Sequential variants of a nanobody against a YcaO domain-containing protein

The target was a YcaO domain-containing protein from Nitrobacteraceae, of which the chain shown may be a single domain. The binder was a nanobody of 114 residues. Both chains are numbered sequentially from their first residue, so the binder numbers do not follow an antibody scheme.

Target sequence: MHRAKKNVEELEAIGLQRLRMRPGCRGVSCLTLTLDDDGEWSLVPYGLGSSDGDLIRRAALAVSHQMHDEFDLIADT
Starting binder sequence: QVQLVETGGGLVQPGGSLRLSCTASGFNFLLNLMTWYRQAPGKQRELVAVIIVRKGYTNYTDSVRGRFTISRDNTKNMVYLQMNSLKPEDTAVYYCNVYMSDSWGQGTQVTVSS

The two are predicted to dock like this:
Amino acid sequence: MHRAKKNVEELEAIGLQRLRMRPGCRGVSCLTLTLDDDGEWSLVPYGLGSSDGDLIRRAALAVSHQMHDEFDLIADT
Amino acid sequence: QVQLVETGGGLVQPGGSLRLSCTASGFNFLLNLMTWYRQAPGKQRELVAVIIVRKGYTNYTDSVRGRFTISRDNTKNMVYLQMNSLKPEDTAVYYCNVYMSDSWGQGTQVTVSS
């Protein structure tokens, strides 16, 4: 395996730092990891009613995609 | 496969309360966001509340903030929606879901009428 292994909290912290550096995302305060049926993880911002919600969601998807090339989730959660 | 079962709906008078329950399976409950949506006749489903299951953090749409409380029981894979100070505009079929799933349960009808 050539990707660094990270736990849930580490991925959330790295992702939040990266997301906040993107345009329009500096104010994001919470990013959480989700896991689908296939074991694929994603980092998801949460919030309701924000006019910038689509921008933040698209940026979070881009950050998650980038991080998949760098990190594997440790499966001990 | 995602499976969702909603219960607890009913007919109540304005100002009344109901507690909805959601039993969820087929996904990693702890590493997900659980949601409540509602759909009134002739309208699109709208998001009502969200909970980050692992952390317990919650958020709400403005129209229910301060009246509704989402919670969960991680030992039973259950999510709840406590609805207080109900108004006629809260009348809808309520659905729980896991974030961005296309699988839906039957929902539970909430009717607020005098």

No structure or binding outcome described here was measured; all of them were computed by models.

In the starting model, the nanobody sat against a target strand containing T32 and L35, the neighboring V44 and Y46, and a helix carrying V8 and E12. Binder CDR1 supplied L31 and L33, which packed on nonpolar parts of this surface, and N32, whose side chain hydrogen-bonded to the backbone of target L35. In CDR2, binder R54 and K55 both formed salt bridges with target E12, while I52 packed on T32 and Y46. In CDR3, Y99 packed on V44. Each variant below was built on the running best, meaning the best-ranked design up to that point, and replaced it only if it ranked higher.

1. The first variant carried the CDR1 swap L33S. It was predicted to bind more weakly than the starting design, which remained the running best. Binder L33 had packed on target T32 and V44, whereas S33 could not be placed with confidence. Serine is smaller and more polar than leucine, which probably suited the nonpolar V44 less well.

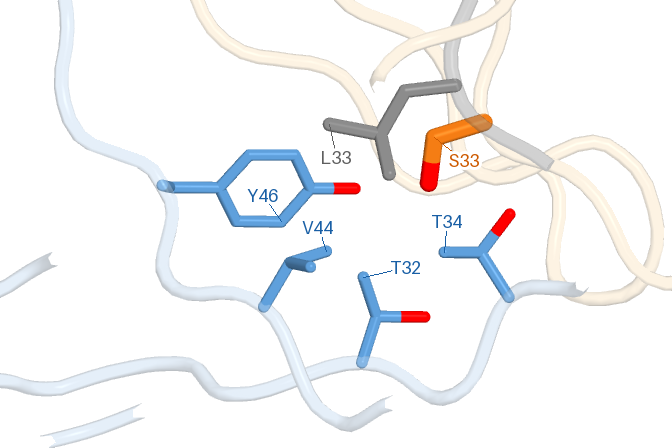
Close-up of the binder swap L33S, with the old side chain in gray, the new one in orange and target residues T32, T34, V44 and Y46 in blue. These views use one predicted model apiece and draw its polar contacts as dashes; the discussion ignores those that don't recur across predictions.

2. The next variant combined K55Y in CDR2 with Y99H in CDR3. Predicted affinity was far higher, and both swaps were carried forward. K55 had formed a salt bridge with target E12; Y55 hydrogen-bonded to E12 instead and also packed on E12, T32 and Y46. H99 kept the packing on V44. Some contacts from binder L33, L47 and V50 disappeared. The broad aromatic ring of Y55 may have contributed to the gain, but the two swaps were not separated.

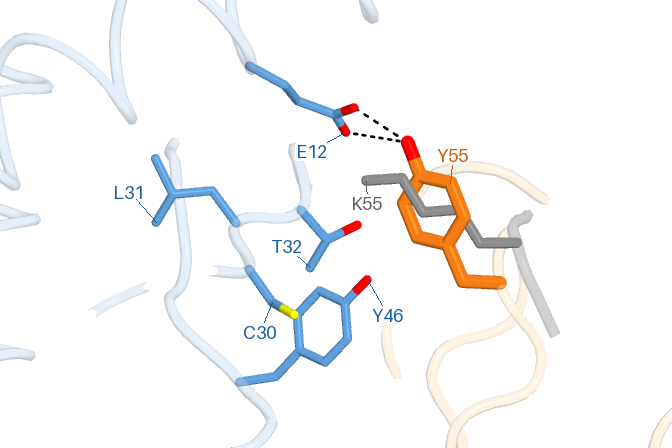
Close-up of the binder swap K55Y beside target residues E12, C30, L31, T32 and Y46.

3. N28Y/L31K/R54K changed two CDR1 residues and one in CDR2. The combination was predicted to be strongly deleterious and was dropped. In the running best, N28 packed on target L35, L31 packed on V8 and L35 and shared a backbone-to-backbone hydrogen bond with L35, and R54 now paired with E9. None of the three new side chains had a reliable modelled position. Placing a charged lysine where L31 had met nonpolar residues is one plausible cause, although the trial cannot single it out.

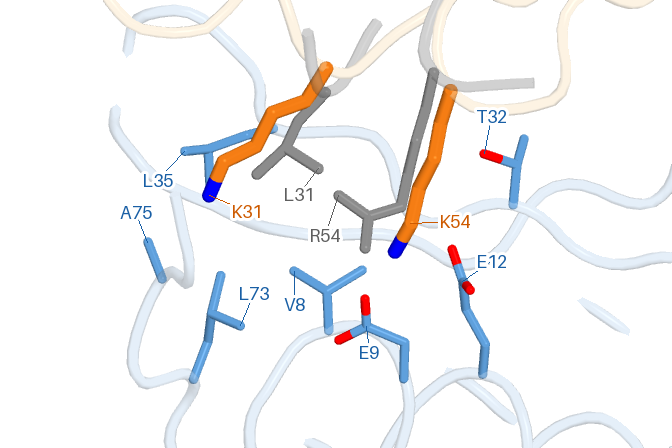
Close-up of the binder swaps L31K and R54K, laid onto the earlier design's pose, with target residues V8, E9, E12, T32, L35, L73 and A75.

4. G26E/L33F/Y55W scored far below the running best, which was kept. Binder G26 had only grazed target D37, and L33 had made slight contact with T32 and T34. Y55 had been much more engaged, bonding to E12 and packing on E12, T32 and Y46. The model gave no trustworthy placement for any replacement. E26 would bring a negative charge near the acidic D37, a likely handicap, but the larger rings at 33 and 55 could equally have mattered.

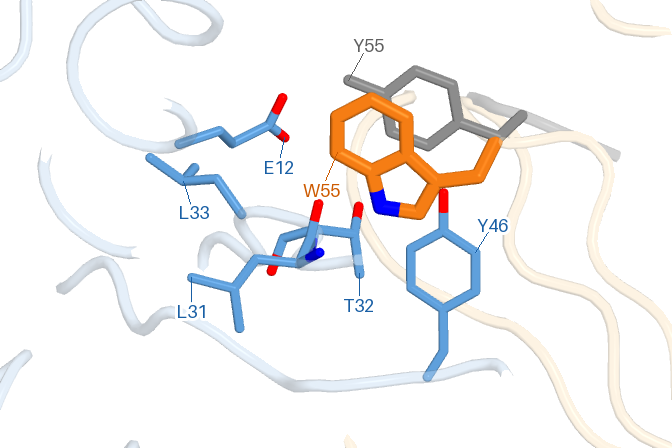
Close-up of the binder swap Y55W, laid onto the earlier design's pose, with target residues E12, L31, T32, L33 and Y46.

5. L31Y was tested alone in CDR1. It ranked worse than the running best and was not kept. Y31 retained everything L31 had done, packing on target V8 and L35 and keeping the backbone-to-backbone hydrogen bond with L35, while binder L33 gained packing on V44. The listed contacts therefore do not explain the predicted loss.

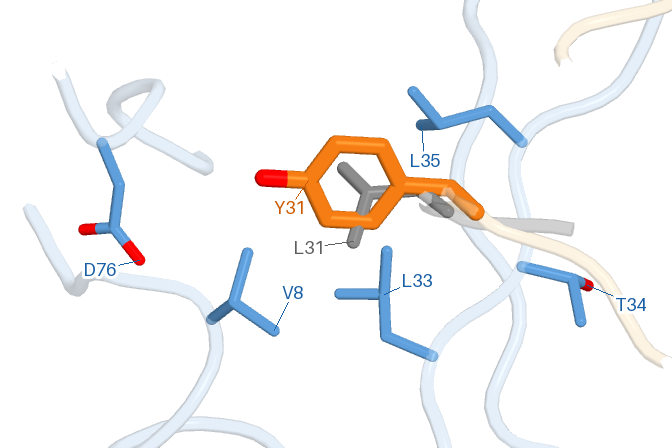
Close-up of the binder swap L31Y beside target residues V8, L33, T34, L35 and D76.

6. N32F/Y57F replaced one residue in CDR1 and one in CDR2. The pair was predicted to bind far more weakly, so neither swap was retained. The side chain of N32 had hydrogen-bonded to the backbone of target L35; F32 could only pack on that residue. F57 still packed on Y46 and G47, as Y57 had. The binder also shifted in the model, and R54 gained a salt bridge with E12. Loss of the polar group at 32 probably hurt, though the change at 57 was not tested separately.

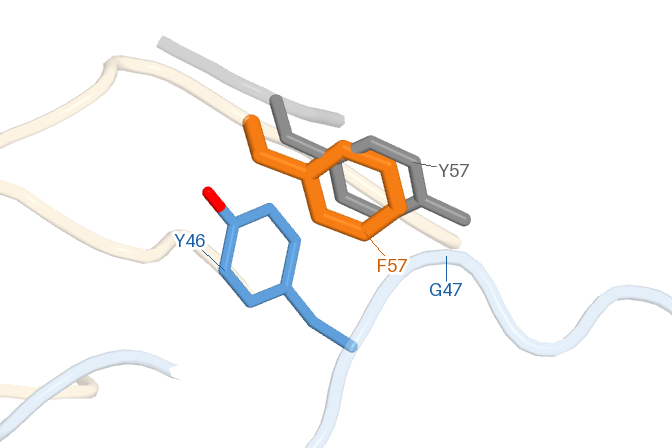
Close-up of the binder swap Y57F beside target residues Y46 and G47.

7. N32D/Y55F/H99L touched all three CDRs. Its predicted affinity was far lower, and the running best stood. Before the swaps, N32 bonded to the backbone of target L35, Y55 bonded to E12 and packed on E12, T32 and Y46, and H99 packed on V44. The new side chains were all modelled without confidence. Phenylalanine cannot make the side-chain hydrogen bond that Y55 made, which may be part of the reason.

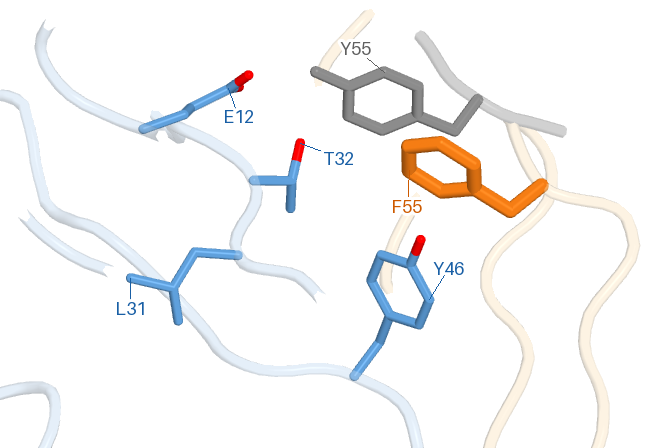
Close-up of the binder swap Y55F beside target residues E12, L31, T32 and Y46.

8. L31V/R54W/Y55H altered one CDR1 residue and two adjacent CDR2 residues. It ranked far worse and was set aside. The swaps replaced L31, which packed on target V8 and L35, R54, which paired with E9, and Y55, which contacted E12, T32 and Y46. No dependable contacts could be assigned to the replacements. Tryptophan lacks the positive charge that R54 offered to E9, a probable contributor among three simultaneous changes.

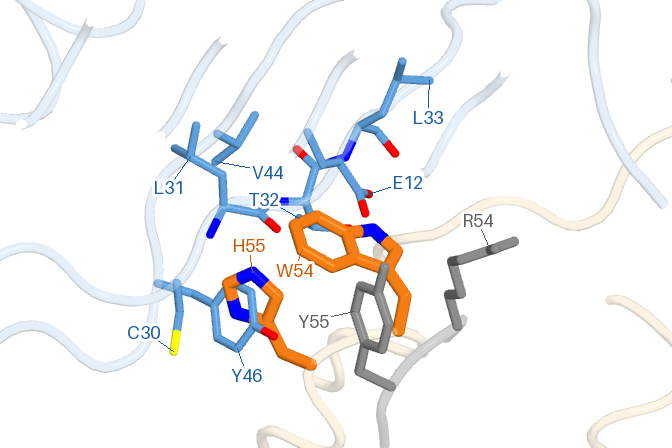
Close-up of the binder swaps Y55H and R54W, laid onto the earlier design's pose, with target residues E12, C30, L31, T32, L33, V44 and Y46.

9. I52V was a single, conservative swap in CDR2. It was predicted to be beneficial, and V52 entered the running best. Both the old and new side chains packed on target T32 and Y46, and binder L33 gained packing on V44. Valine is slightly smaller than isoleucine, which may have eased the fit, but the contacts offer only modest support for that reading.

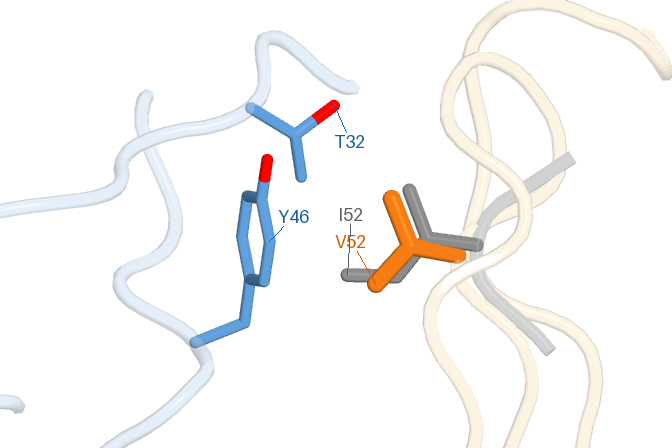
Close-up of the binder swap I52V beside target residues T32 and Y46.

10. R54N tested CDR2 position 54 alone. The variant was predicted to bind far more weakly and was rejected. R54 had packed on target V8 and formed a salt bridge with E9; the position of N54 was too uncertain to interpret. Asparagine is uncharged, so loss of the attraction to E9 is the likeliest explanation.

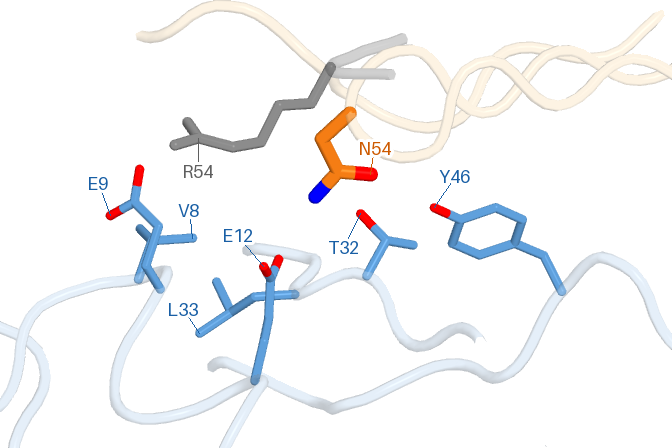
Close-up of the binder swap R54N, laid onto the earlier design's pose, with target residues V8, E9, E12, T32, L33 and Y46.

11. L31M/L33F/Y57F joined two CDR1 swaps to one in CDR2. It scored far below the running best, which did not change. L31 had packed on target V8 and L35 and held its backbone bond to L35, L33 had packed on V44, and Y57 had packed on Y46 and G47. The model was unsure of all three replacements. With every swap keeping a largely nonpolar character, the contacts do not show which one was responsible.

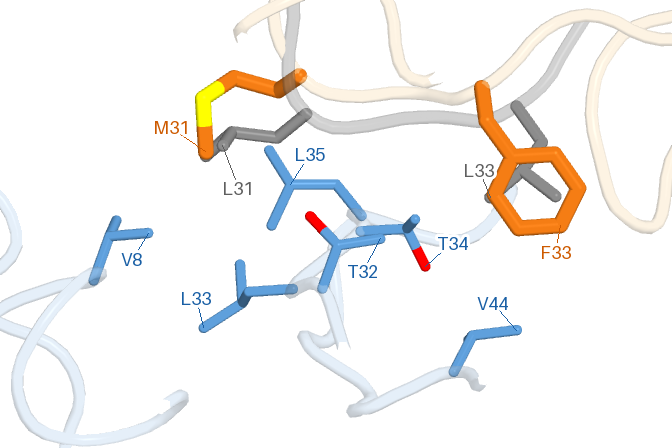
Close-up of the binder swaps L31M and L33F beside target residues V8, T32, L33, T34, L35 and V44.

12. N28L/Y55T/H99Y again spanned the three CDRs, returning position 99 to its starting residue. Predicted affinity fell by a large margin, and none of the swaps was adopted. N28 had packed on target L35, Y55 had bonded to E12 and packed on E12, T32 and Y46, and H99 had packed on T34 and V44. Contacts for the new residues could not be read with confidence. Threonine has no aromatic ring to replace that of Y55, a possible but unisolated cause.

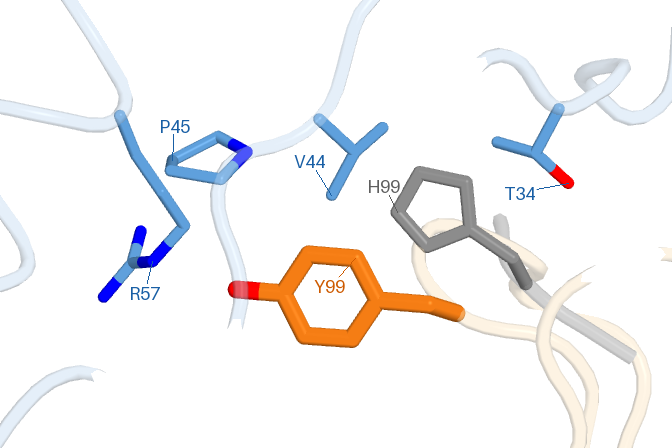
Close-up of the binder swap H99Y beside target residues T34, V44, P45 and R57.

13. L30K/L33I/V98P combined two CDR1 swaps with one in CDR3. This variant ranked better, and all three swaps were carried forward. I33 packed on target T32, T34 and V44, whereas L33 had packed on V44 alone. Positions 30 and 98 had no steady target contact before or after. The wider nonpolar contact of I33 may have helped, but the trial does not show how the benefit was divided.

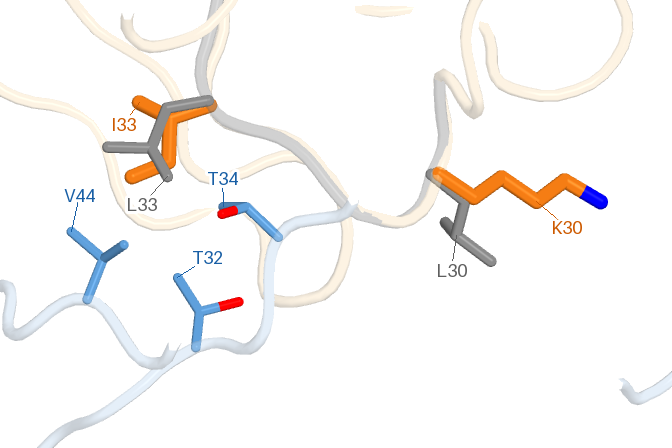
Close-up of the binder swaps L33I and L30K beside target residues T32, T34 and V44.

14. Y55V isolated CDR2 position 55. It was predicted to be deleterious, and Y55 stayed. The tyrosine had hydrogen-bonded to target E12 and packed on E12, T32 and Y46; V55 packed only on Y46. Binder R54 gained a salt bridge with E12, evidently without making up the difference. Valine has neither the ring nor the polar group of tyrosine, which fits the lost contacts.

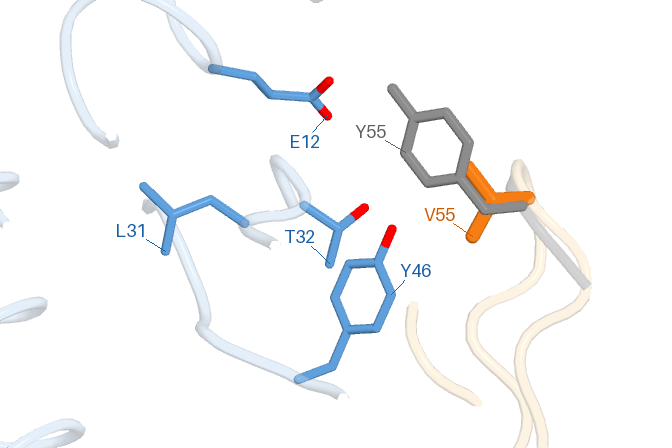
Close-up of the binder swap Y55V beside target residues E12, L31, T32 and Y46.

15. L31A/Y57L shortened a CDR1 side chain and removed a CDR2 aromatic ring. It was predicted to bind far more weakly and was discarded. A31 kept the backbone bond and packing at target L35 but lost V8; L57 kept Y46 but lost G47. The pose shifted, costing binder N32 its bond to L35, while L47 and V50 gained contacts. Smaller reach at 31 was probably one factor, with the share due to 57 unknown.

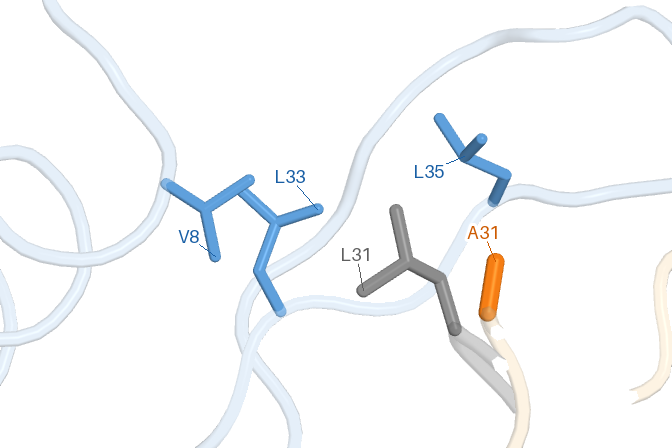
Close-up of the binder swap L31A beside target residues V8, L33 and L35.

16. R54Y returned to position 54 as a single swap. It ranked far worse than the running best, and the arginine was kept. R54 had packed on target V8 and paired with E9, while Y54 had no clear modelled placement. Tyrosine, though large, carries no positive charge to offer E9, which probably accounts for much of the loss.

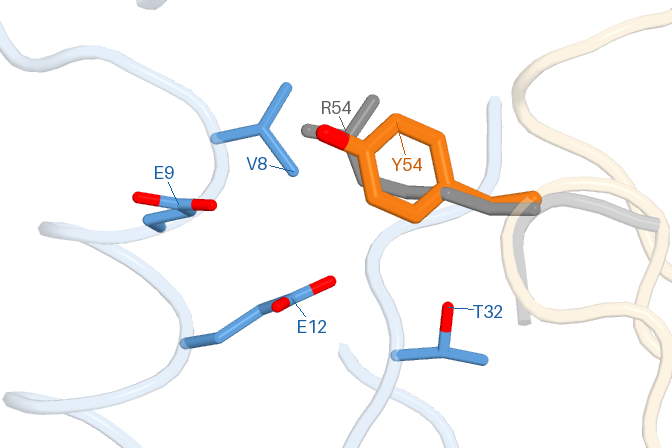
Close-up of the binder swap R54Y beside target residues V8, E9, E12 and T32.

17. V52Y was the last variant, a single swap in CDR2. Its predicted affinity was far lower, so V52 remained. Y52 still packed on target T32 and Y46, and R54 gained a salt bridge with E12. However, N32 lost its hydrogen bond to the backbone of L35, and I33 lost its packing on T32. The bulk of tyrosine may have disturbed these neighboring contacts.

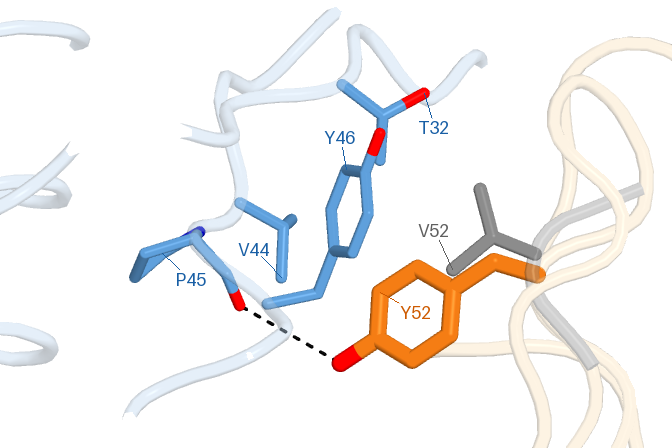
Close-up of the binder swap V52Y beside target residues T32, V44, P45 and Y46.

The overall best was therefore the design reached with L30K/L33I/V98P, which also carried K55Y, Y99H and I52V. It was predicted to bind far more tightly than the starting design, through an interface modelled with confidence.

Final binder sequence: QVQLVETGGGLVQPGGSLRLSCTASGFNFKLNIMTWYRQAPGKQRELVAVIVVRYGYTNYTDSVRGRFTISRDNTKNMVYLQMNSLKPEDTAVYYCNPHMSDSWGQGTQVTVSS

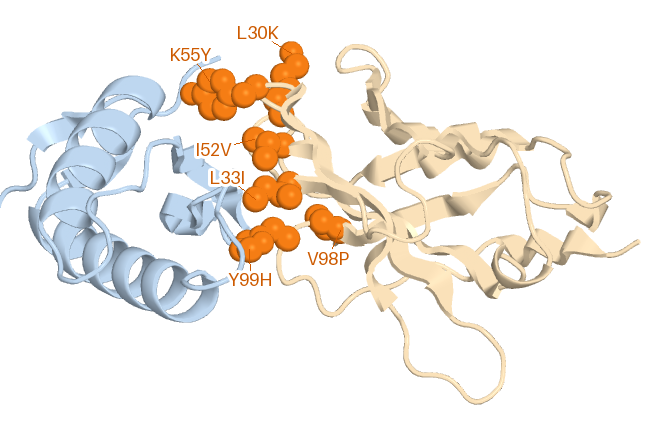
The whole final complex, with the target in pale blue, the binder in pale orange and the side chains that differ from the start shown as orange spheres.

For this target, the predictions favored a positively charged arginine at binder position 54, facing the acidic E9 and E12; both neutral residues tested there alone fared far worse. They favored tyrosine at 55, which combined a hydrogen bond to E12 with packing on T32 and Y46, and valine alone was a poor substitute. At 52, a compact nonpolar side chain was preferred to tyrosine. At 33, serine alone ranked worse than leucine, and isoleucine arrived in a favorable combination. Leucine at 31 outranked tyrosine in a direct test, while other replacements there failed only alongside further swaps.

The evidence was less certain elsewhere. Keeping N32, which bonded to the backbone of L35, and Y57, which packed on Y46 and G47, was consistent with every trial, but neither position was tested alone. The same caution applies to N28 and H99. The predictions advised against removing the charge at 54, placing bulk at 52, or giving up the aromatic, hydrogen-bonding side chain at 55.